Tuning a minibinder against aspartate 1-decarboxylase

The target is aspartate 1-decarboxylase, the bacterial enzyme that converts aspartate to beta-alanine. The site on it is a patch of strands and loops, covered by the second and third helices of an 82-residue minibinder and the loop between them.

Target sequence: MLRTMLKSKIHRATVTCADLHYVGSVTIDADLMDAADLLEGEQVTIVDIDNGARLVTYAITGERGSGVIGINGAAAHLVHPGDLVILIAYATMDDARARTYQPRIVFVDAYNKPIDMGHDPAFVPENAGELLDPRLGVG

Starting binder: GEEEEEEEEASEKLEELADLLFELIEQAEESGDPRAAAAIAFFYEAVMEAIASRNPPDDRARFIRRLERRVNIFRRELERNQ

This is the structural model for those sequences.
């Protein structure tokens, strides 16, 4: 049996540019692509935290170290510079692998620089800006 | 009228944002943080494009609020690193 599992995500990165005049895609700093195990052309789901928009596109490698998260094409009507986004990749794997697979969760600083982190989808590292760990909430 | 005043206020806010972002870029460069400077520069360019009306935002008020949030975050980050 095959399962589609969270492979990786880049959590609460900031959109740096958006341009309607390019082919539909998302441009992602090569450092972030490496940290999230993303290949050029790989399918990426984008969730815009600021407006709730959800869309599916593919990744294009951006300049390494630039912090770029560029929204290209018609998606630029929905996702704007300054928005916080989650970039999500899924992978299909066999059942045995799915039971032990640990996704890559990439957190970034205010400049979209990847912060060294583990594989816990809910963990928020100490210096991840204003990100909150849902398990640390007190009620 | 009111529409002209609101557009003038938005234009003034965009110019203020551009000045603030430029100052933050210079501050990041002086502190030896070129990645911060490059990251902030994306937002300076977005504001300059909005001023020039080459890539205008669909909702100027919302765009301004997003960029004000970015400026405040960048100011705090640069102060923490001094």
């Amino acid at each position: 049996m095959l399962r589609t599992m969270l492979k990786s995500k880049i959590h609460r990165a900031t959109v740096t540019c958006a341009d309607l005049h390019y082919v539909g895609s998302v441009t992602i700093d090569a450092d972030l692509m490496d940290a999230a195990d993303l290949l050029e052309g790989e399918q990426v789901t984008i969730v815009d935290i600021d407006n709730g928009a959800r869309l599916v596109t593919y990744a294009i490698t951006g300049e390494r170290g630039s912090g770029v998260i560029g929204i290209n094409g018609a998606a630029a009507h929905l996702v704007h510079p300054g928005d916080l986004v989650i970039l999500i990749a899924y992978a299909t794997m066999d059942d045995a692998r799915a039971r032990t697979y640990q996704p890559r969760i990439v957190f970034v600083d205010a400049y979209n620089k990847p912060i060294d982190m583990g594989h816990d989808p809910a963990f928020v590292p100490e210096n991840a800006g204003e990100l909150l760990d849902p398990r640390l909430g007190v009620g | 009228g009111e529409e002209e005043e609101e557009e003038e206020e938005a234009s003034e806010k965009l110019e203020e944002l551009a000045d603030l972002l430029f100052e933050l870029i210079e501050q990041a460069e002086e502190s030896g943080d070129p990645r911060a400077a490059a990251a902030i520069a994306f937002f300076y360019e977005a504001v300059m494009e909005a001023i020039a009306s080459r890539n205008p935002p669909d909702d100027r008020a919302r765009f301004i609020r997003r960029l004000e949030r970015r400026v405040n975050i960048f100011r705090r980050e640069l102060e923490r690193n001094q």

At the outset, binder F42 and F43 lie over the region around target T16, with target P81, G82 and D83 nearby. Binder A36, A39, F74 and E77 gather around target Y111, while binder N55 hydrogen-bonds to the backbone of target A18.

All structures and binding effects here are computed, not measured. Each variant makes one or two swaps in the best binder so far, called the baseline, and is judged against it.

Should you worry that R70M might wreck binding? Prediction: No, it should enhance it. In helix 3, the arginine hydrogen-bonds to target T14 and rests against T14 and G82. Methionine keeps only the packing on T14, whose methyl group may suit a nonpolar neighbor. Binder R69 loses its bonds to target D50 and G82, but binder P57, D58 and R62 gain contacts at target H80 and L78, so the benefit may be partly indirect. R70M joins the baseline.

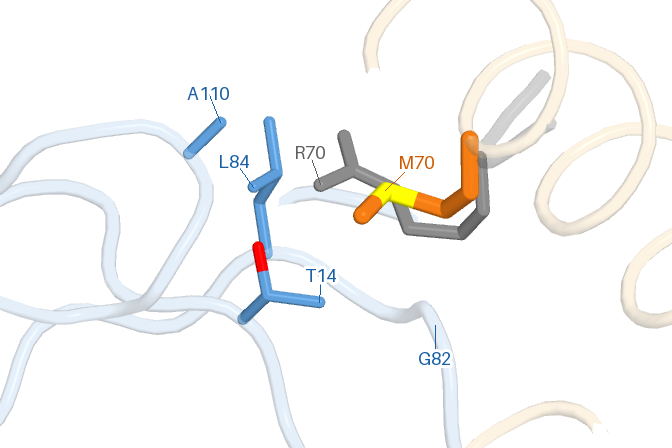
R70M beside target T14, G82, L84 and A110, with the old side chain gray, the new one orange and target residues blue. In every panel, a dashed line is a polar contact in that particular model; the text follows the consensus of the predictions, so the two can differ.

Is R35L with P57G a good idea or a bad one? Prediction: A bad one; binding drops sharply. In helix 2, binder R35 hydrogen-bonds to the backbone of target G65 and lies against target K113, while P57, in the binder's loop, touches target H80. The variant cannot be placed reliably on the target. A lost hydrogen bond or a floppier loop could be responsible, but neither swap is tested alone.

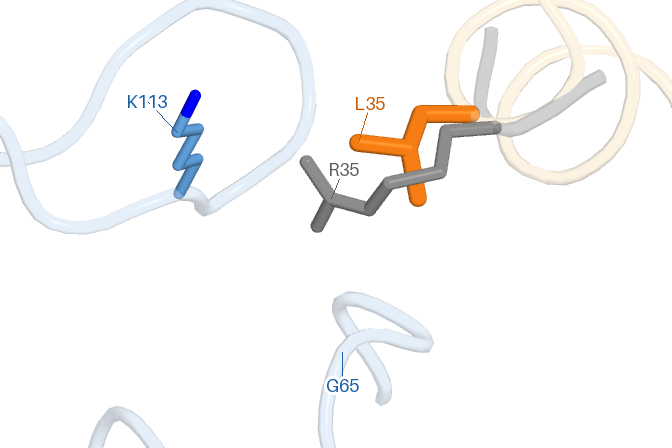
R35L near target G65 and K113, with the variant laid onto the baseline's pose.

Is A46G something you would regret ordering? Prediction: Probably; binding gets much worse. This helix 2 alanine sits against target P81, whereas glycine only grazes target T16, C17 and P81. Binder F43 also loses target T14, and binder N55 loses its hydrogen bond. Glycine removes a methyl group and tends to destabilize helices, which may loosen the whole neighborhood.

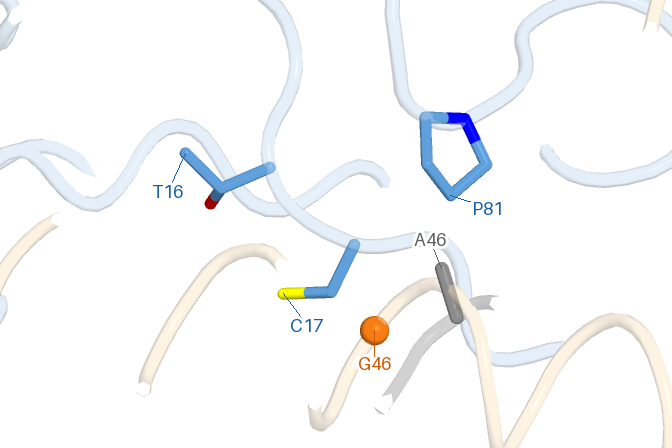
A46G with target T16, C17 and P81.

Should E77F count as a gain-of-binding variant? Prediction: No, it loses a great deal of binding. The helix 3 glutamate only brushes target A110 and Y111. An aromatic ring beside a tyrosine can look attractive, yet no convincing complex emerges. The ring may be too bulky here, though such light contacts do not settle the cause.

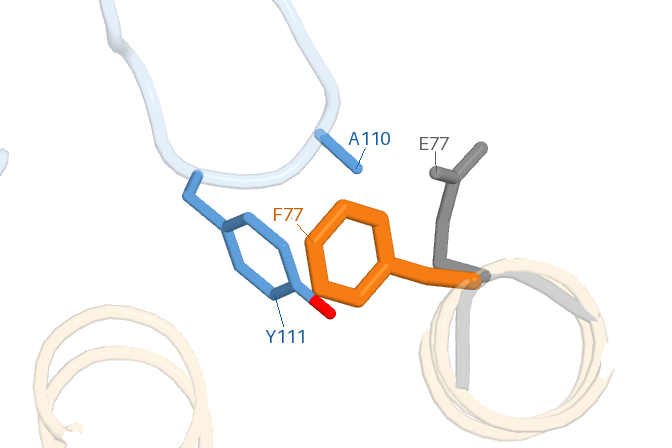
E77F near target A110 and Y111, with the variant overlaid on the baseline's pose.

After R62I, how well does this binder bind? Prediction: Probably far less well than before. From helix 3, the arginine forms a salt bridge with target D83, hydrogen-bonds to target H80 and the L78 backbone, and touches target D50 and N51. Short, nonpolar isoleucine holds none of these, and the binder shifts. Binder R66 picks up the bridge to D83, apparently without making up for the lost network.

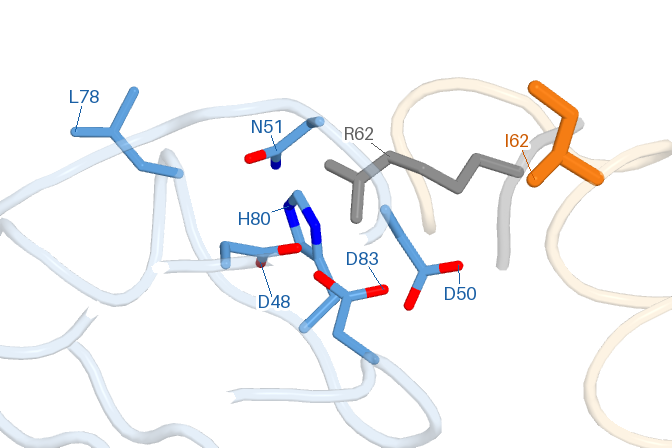
R62I with target D50, N51, L78, H80 and D83.

Would A46F be an affinity-maturing change? Prediction: No, it erodes affinity severely. Where the binder's alanine fits against target P81, phenylalanine leaves no dependable binding arrangement. Taken with the glycine result, this suggests a position that needs a side chain but has room for only a small one.

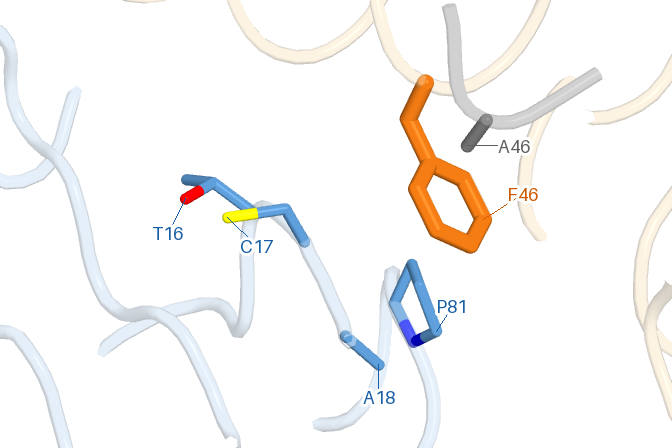
A46F with target T16, C17, A18 and P81.

Is there reason to fear that N55H will spoil binding? Prediction: Yes, binding is expected to worsen greatly. The asparagine links the binder's loop to the backbone of target A18 by a hydrogen bond. With histidine, the binder's placement becomes uncertain. Histidine can hydrogen-bond too, but its larger ring probably cannot reproduce the amide's geometry.

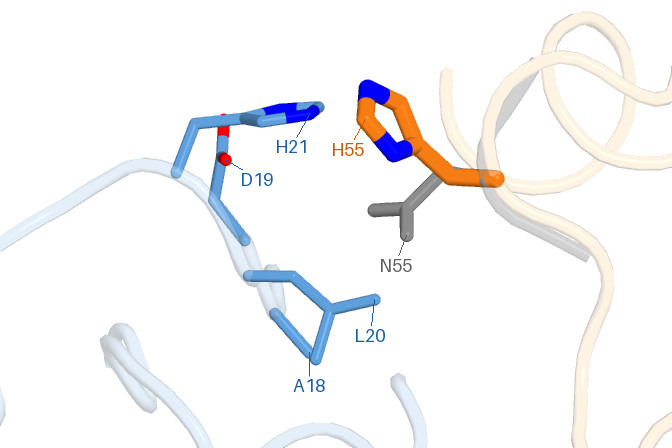
N55H near target A18, D19, L20 and H21, with the variant laid onto the baseline's pose.

What about L67M: good idea or bad? Prediction: Good idea; affinity rises. The helix 3 leucine scarcely reaches target P81 and G82, while methionine settles against P81, plausibly because its longer, flexible chain can meet the proline ring. The binder also shifts: its R35 and R66 gain salt bridges with target D29 and D83, respectively, and its P57 and D58 let go of target H80. L67M is carried forward alongside R70M.

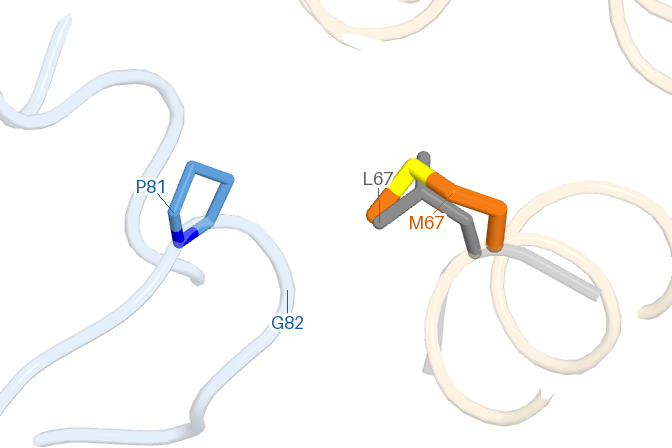
L67M with target P81 and G82.

Would you regret ordering A36R with E77K? Prediction: Probably; binding gets far worse. Binder A36 and E77 both touch target Y111 in the baseline, and E77 also meets target A110. The variant finds no reliable fit. Two long, positive side chains may crowd this loop or be repelled by target K113, but their effects cannot be separated.

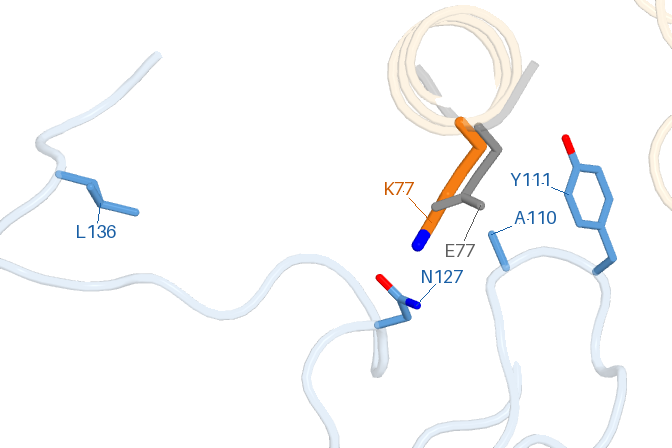
E77K with target A110, Y111, N127 and L136.

Does A36F qualify as a gain-of-binding variant? Prediction: No, it loses binding heavily. The helix 2 alanine lies directly against target Y111, and with phenylalanine no well-defined complex forms. Both variants that enlarge position 36 fare badly, suggesting that the tyrosine needs to sit close to the helix.

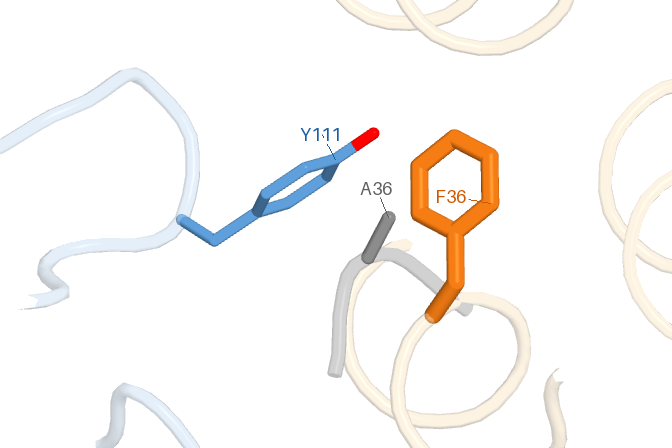
A36F with target Y111.

How well does the binder bind after R76L and R80L? Prediction: Probably less well than before. Neither helix 3 position keeps a lasting contact with the target, as arginine or as leucine, so contacts do not explain the decline. Trading two charges for greasy side chains may act indirectly.

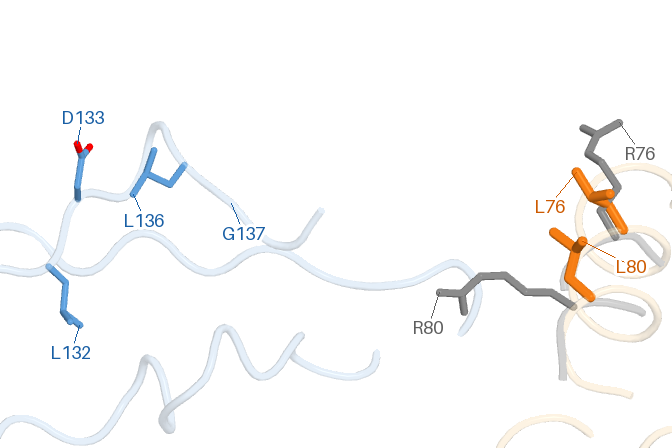
R76L and R80L with target L132, D133, L136 and G137.

Does I73Y mature affinity? Prediction: No, it erodes it. The helix 3 isoleucine skims target A110, and tyrosine makes fuller contact with that residue. Nothing in the contacts accounts for the loss, a reminder that touching more of the target need not improve a design.

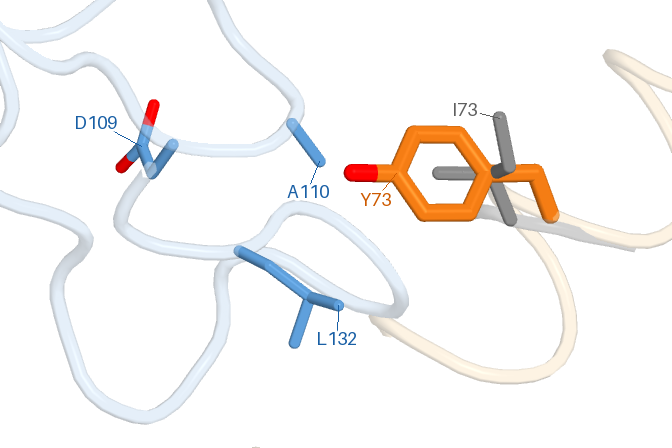
I73Y with target D109, A110 and L132.

Should you be worried about M67I with R80K? Prediction: Yes, binding is likely to worsen. Isoleucine gives up the methionine's hold on target P81, and binder F43 loses target V15. Binder position 80 stays out of contact either way. The shorter, branched chain at 67 is the likelier cause, consistent with leucine's limited reach, although this pair does not isolate it.

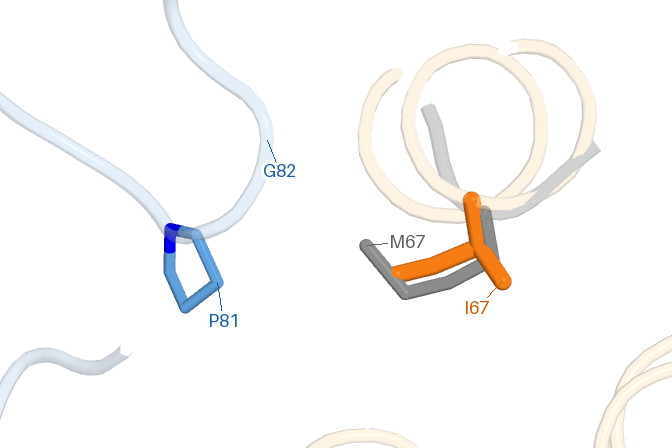
M67I with target P81 and G82.

Is pairing F42L with A46S a good idea or a bad one? Prediction: A good one; affinity rises. In helix 2, leucine keeps the phenylalanine's packing on target T16 and V68 but drops target S66. Binder A46 has no persistent contact in this baseline, whereas serine hydrogen-bonds to the backbone of target T16, adding a polar link with little bulk. Binder F63 and R66 also gain contacts around target P81 and G82. Neither swap can take sole credit, and both enter the baseline.

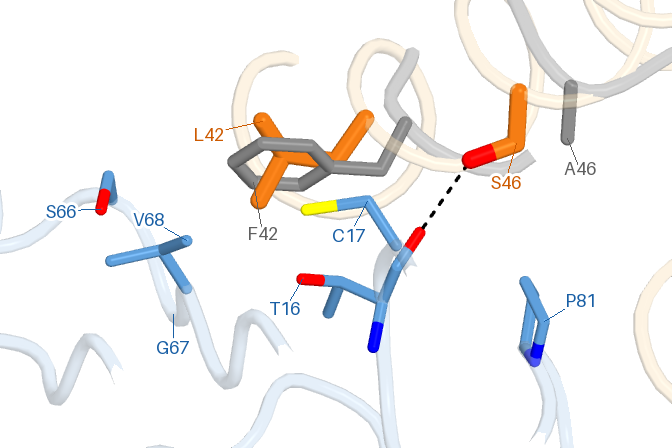
F42L and A46S with target T16, C17, S66, V68 and P81.

Is F74W an order you would come to regret? Prediction: Probably; binding falls steeply. The helix 3 phenylalanine leans on target Y111. Tryptophan keeps that contact and adds packing and a hydrogen bond to the backbone of target A110. However, binder R35 loses its bridge to target D29, binder R66 its hydrogen bond to target P81, and binder M70 its contact with target G82. Fitting the larger ring seems to cost more elsewhere than it gains locally.

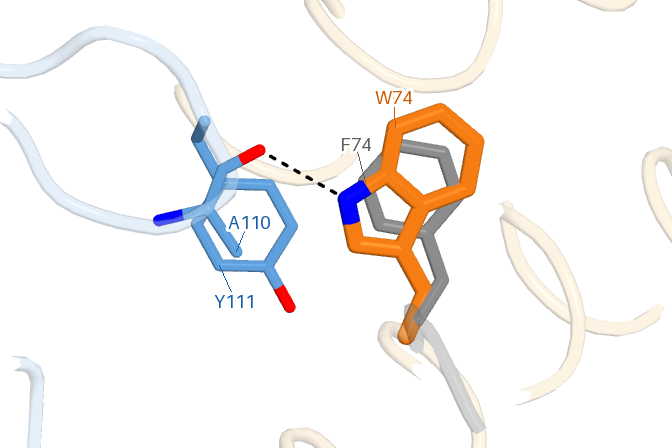
F74W with target A110 and Y111.

Should R35H be considered a gain-of-binding variant? Prediction: No, the effect is about neutral. Histidine gives up the arginine's salt bridges with target D29 and D31. It keeps the hydrogen bond to the target's G65 backbone and the packing on G65 and K113, and adds target Y111. The bridges therefore seem replaceable when these other contacts are available. The baseline keeps R35.

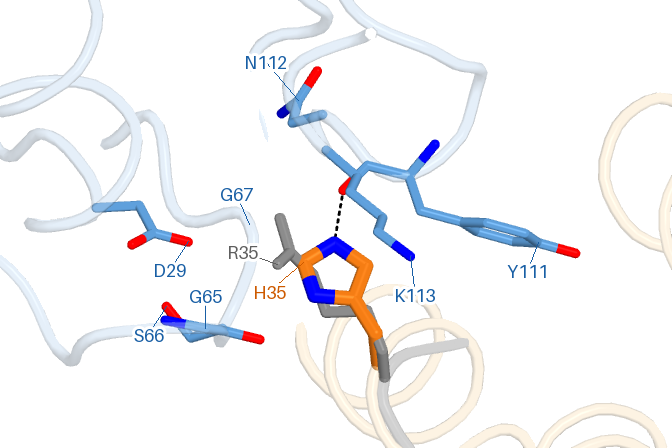
R35H with target D29, G65, Y111 and K113.

With I73V in place, how well does the binder bind? Prediction: Probably about as well as before. Both side chains make only glancing contact with target A110, so trimming one carbon probably matters little. Elsewhere, binder L42 gains target G67, and binder R66 trades contacts at target P81 and G82 for a hydrogen bond to target H80. The baseline keeps I73.

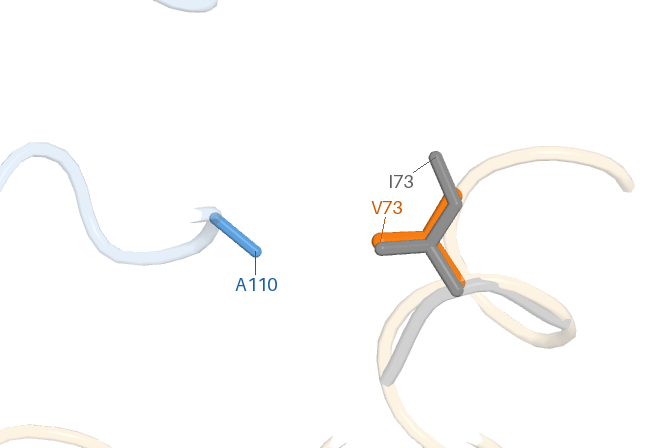
I73V with target A110.

Would A39D with I73T count as affinity maturation? Prediction: No, affinity erodes badly. Binder A39 nestles against target Y111, and aspartate loses that contact. The binder adopts a different pose, with its residue 73 now against target T16 instead of near A110. Burying a charge against the tyrosine ring is a plausible cause, though the threonine may contribute.

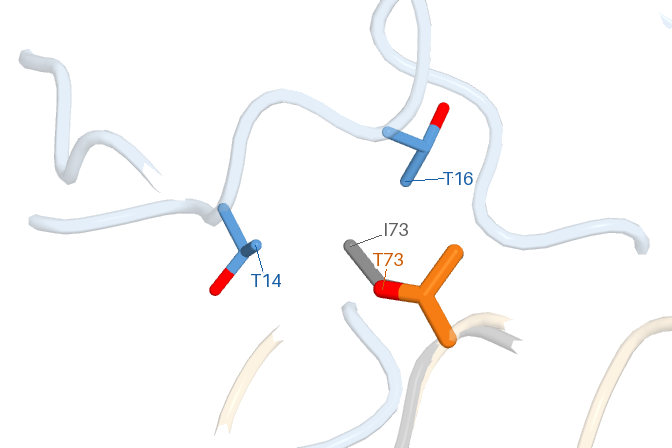
I73T near target T14 and T16, with the old binder laid onto the new pose.

Need you worry that N55A will harm binding? Prediction: Yes, binding should weaken. Alanine loses the asparagine's hydrogen bond to target A18 and its packing on target D19. Hydrogen bonds from binder D58 to target H77 and from binder R66 to target P81 also disappear. With both a smaller and a larger replacement faring worse, the amide appears well matched to this spot.

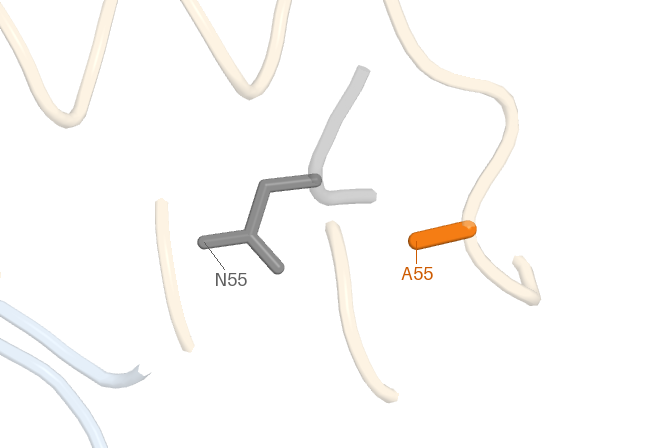
N55A, with the old binder laid onto the new pose and no target residue close enough to draw.

The best design carries F42L, A46S, L67M and R70M. It is predicted to bind far better than the starting binder, and its interface is modelled with confidence.

Final binder: GEEEEEEEEASEKLEELADLLFELIEQAEESGDPRAAAAIALFYESVMEAIASRNPPDDRARFIRRMERMVNIFRRELERNQ

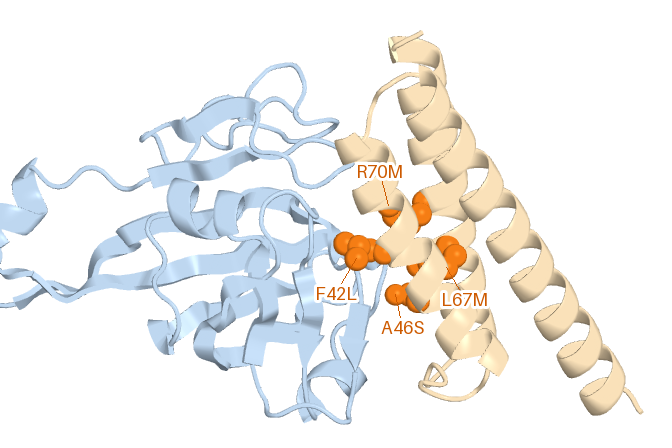
The final complex, with the target pale blue, the binder pale orange and side chains that differ from the start as orange spheres.

So what does this target want from a binder? Around target Y111, the predictions favor small alanines at binder positions 36 and 39 and phenylalanine over tryptophan at 74. Across target T14 to T16 and P81, they favor nonpolar packing, with flexible methionines at binder 67 and 70 alongside F43, which is never varied. Leucine at 42 and a small, hydrogen-bonding serine at 46 are favored as a pair.

Around that core, the predictions favor polar links: asparagine at binder 55 for the target's A18 backbone, and arginine or histidine at 35 for its G65 backbone. Helix 3 arginines meet the target's acidic D50 and D83, a role held by R69 and R66 in the final design and by R62 in an earlier pose.

The predictions argue against bulky rings at binder 36, 46, 73 and 77, glycine at 46, and isoleucine at 62. Less certainly, since the evidence comes from paired swaps, they also discourage new charges at 36 or 39, isoleucine at 67, and leucines at 76 and 80.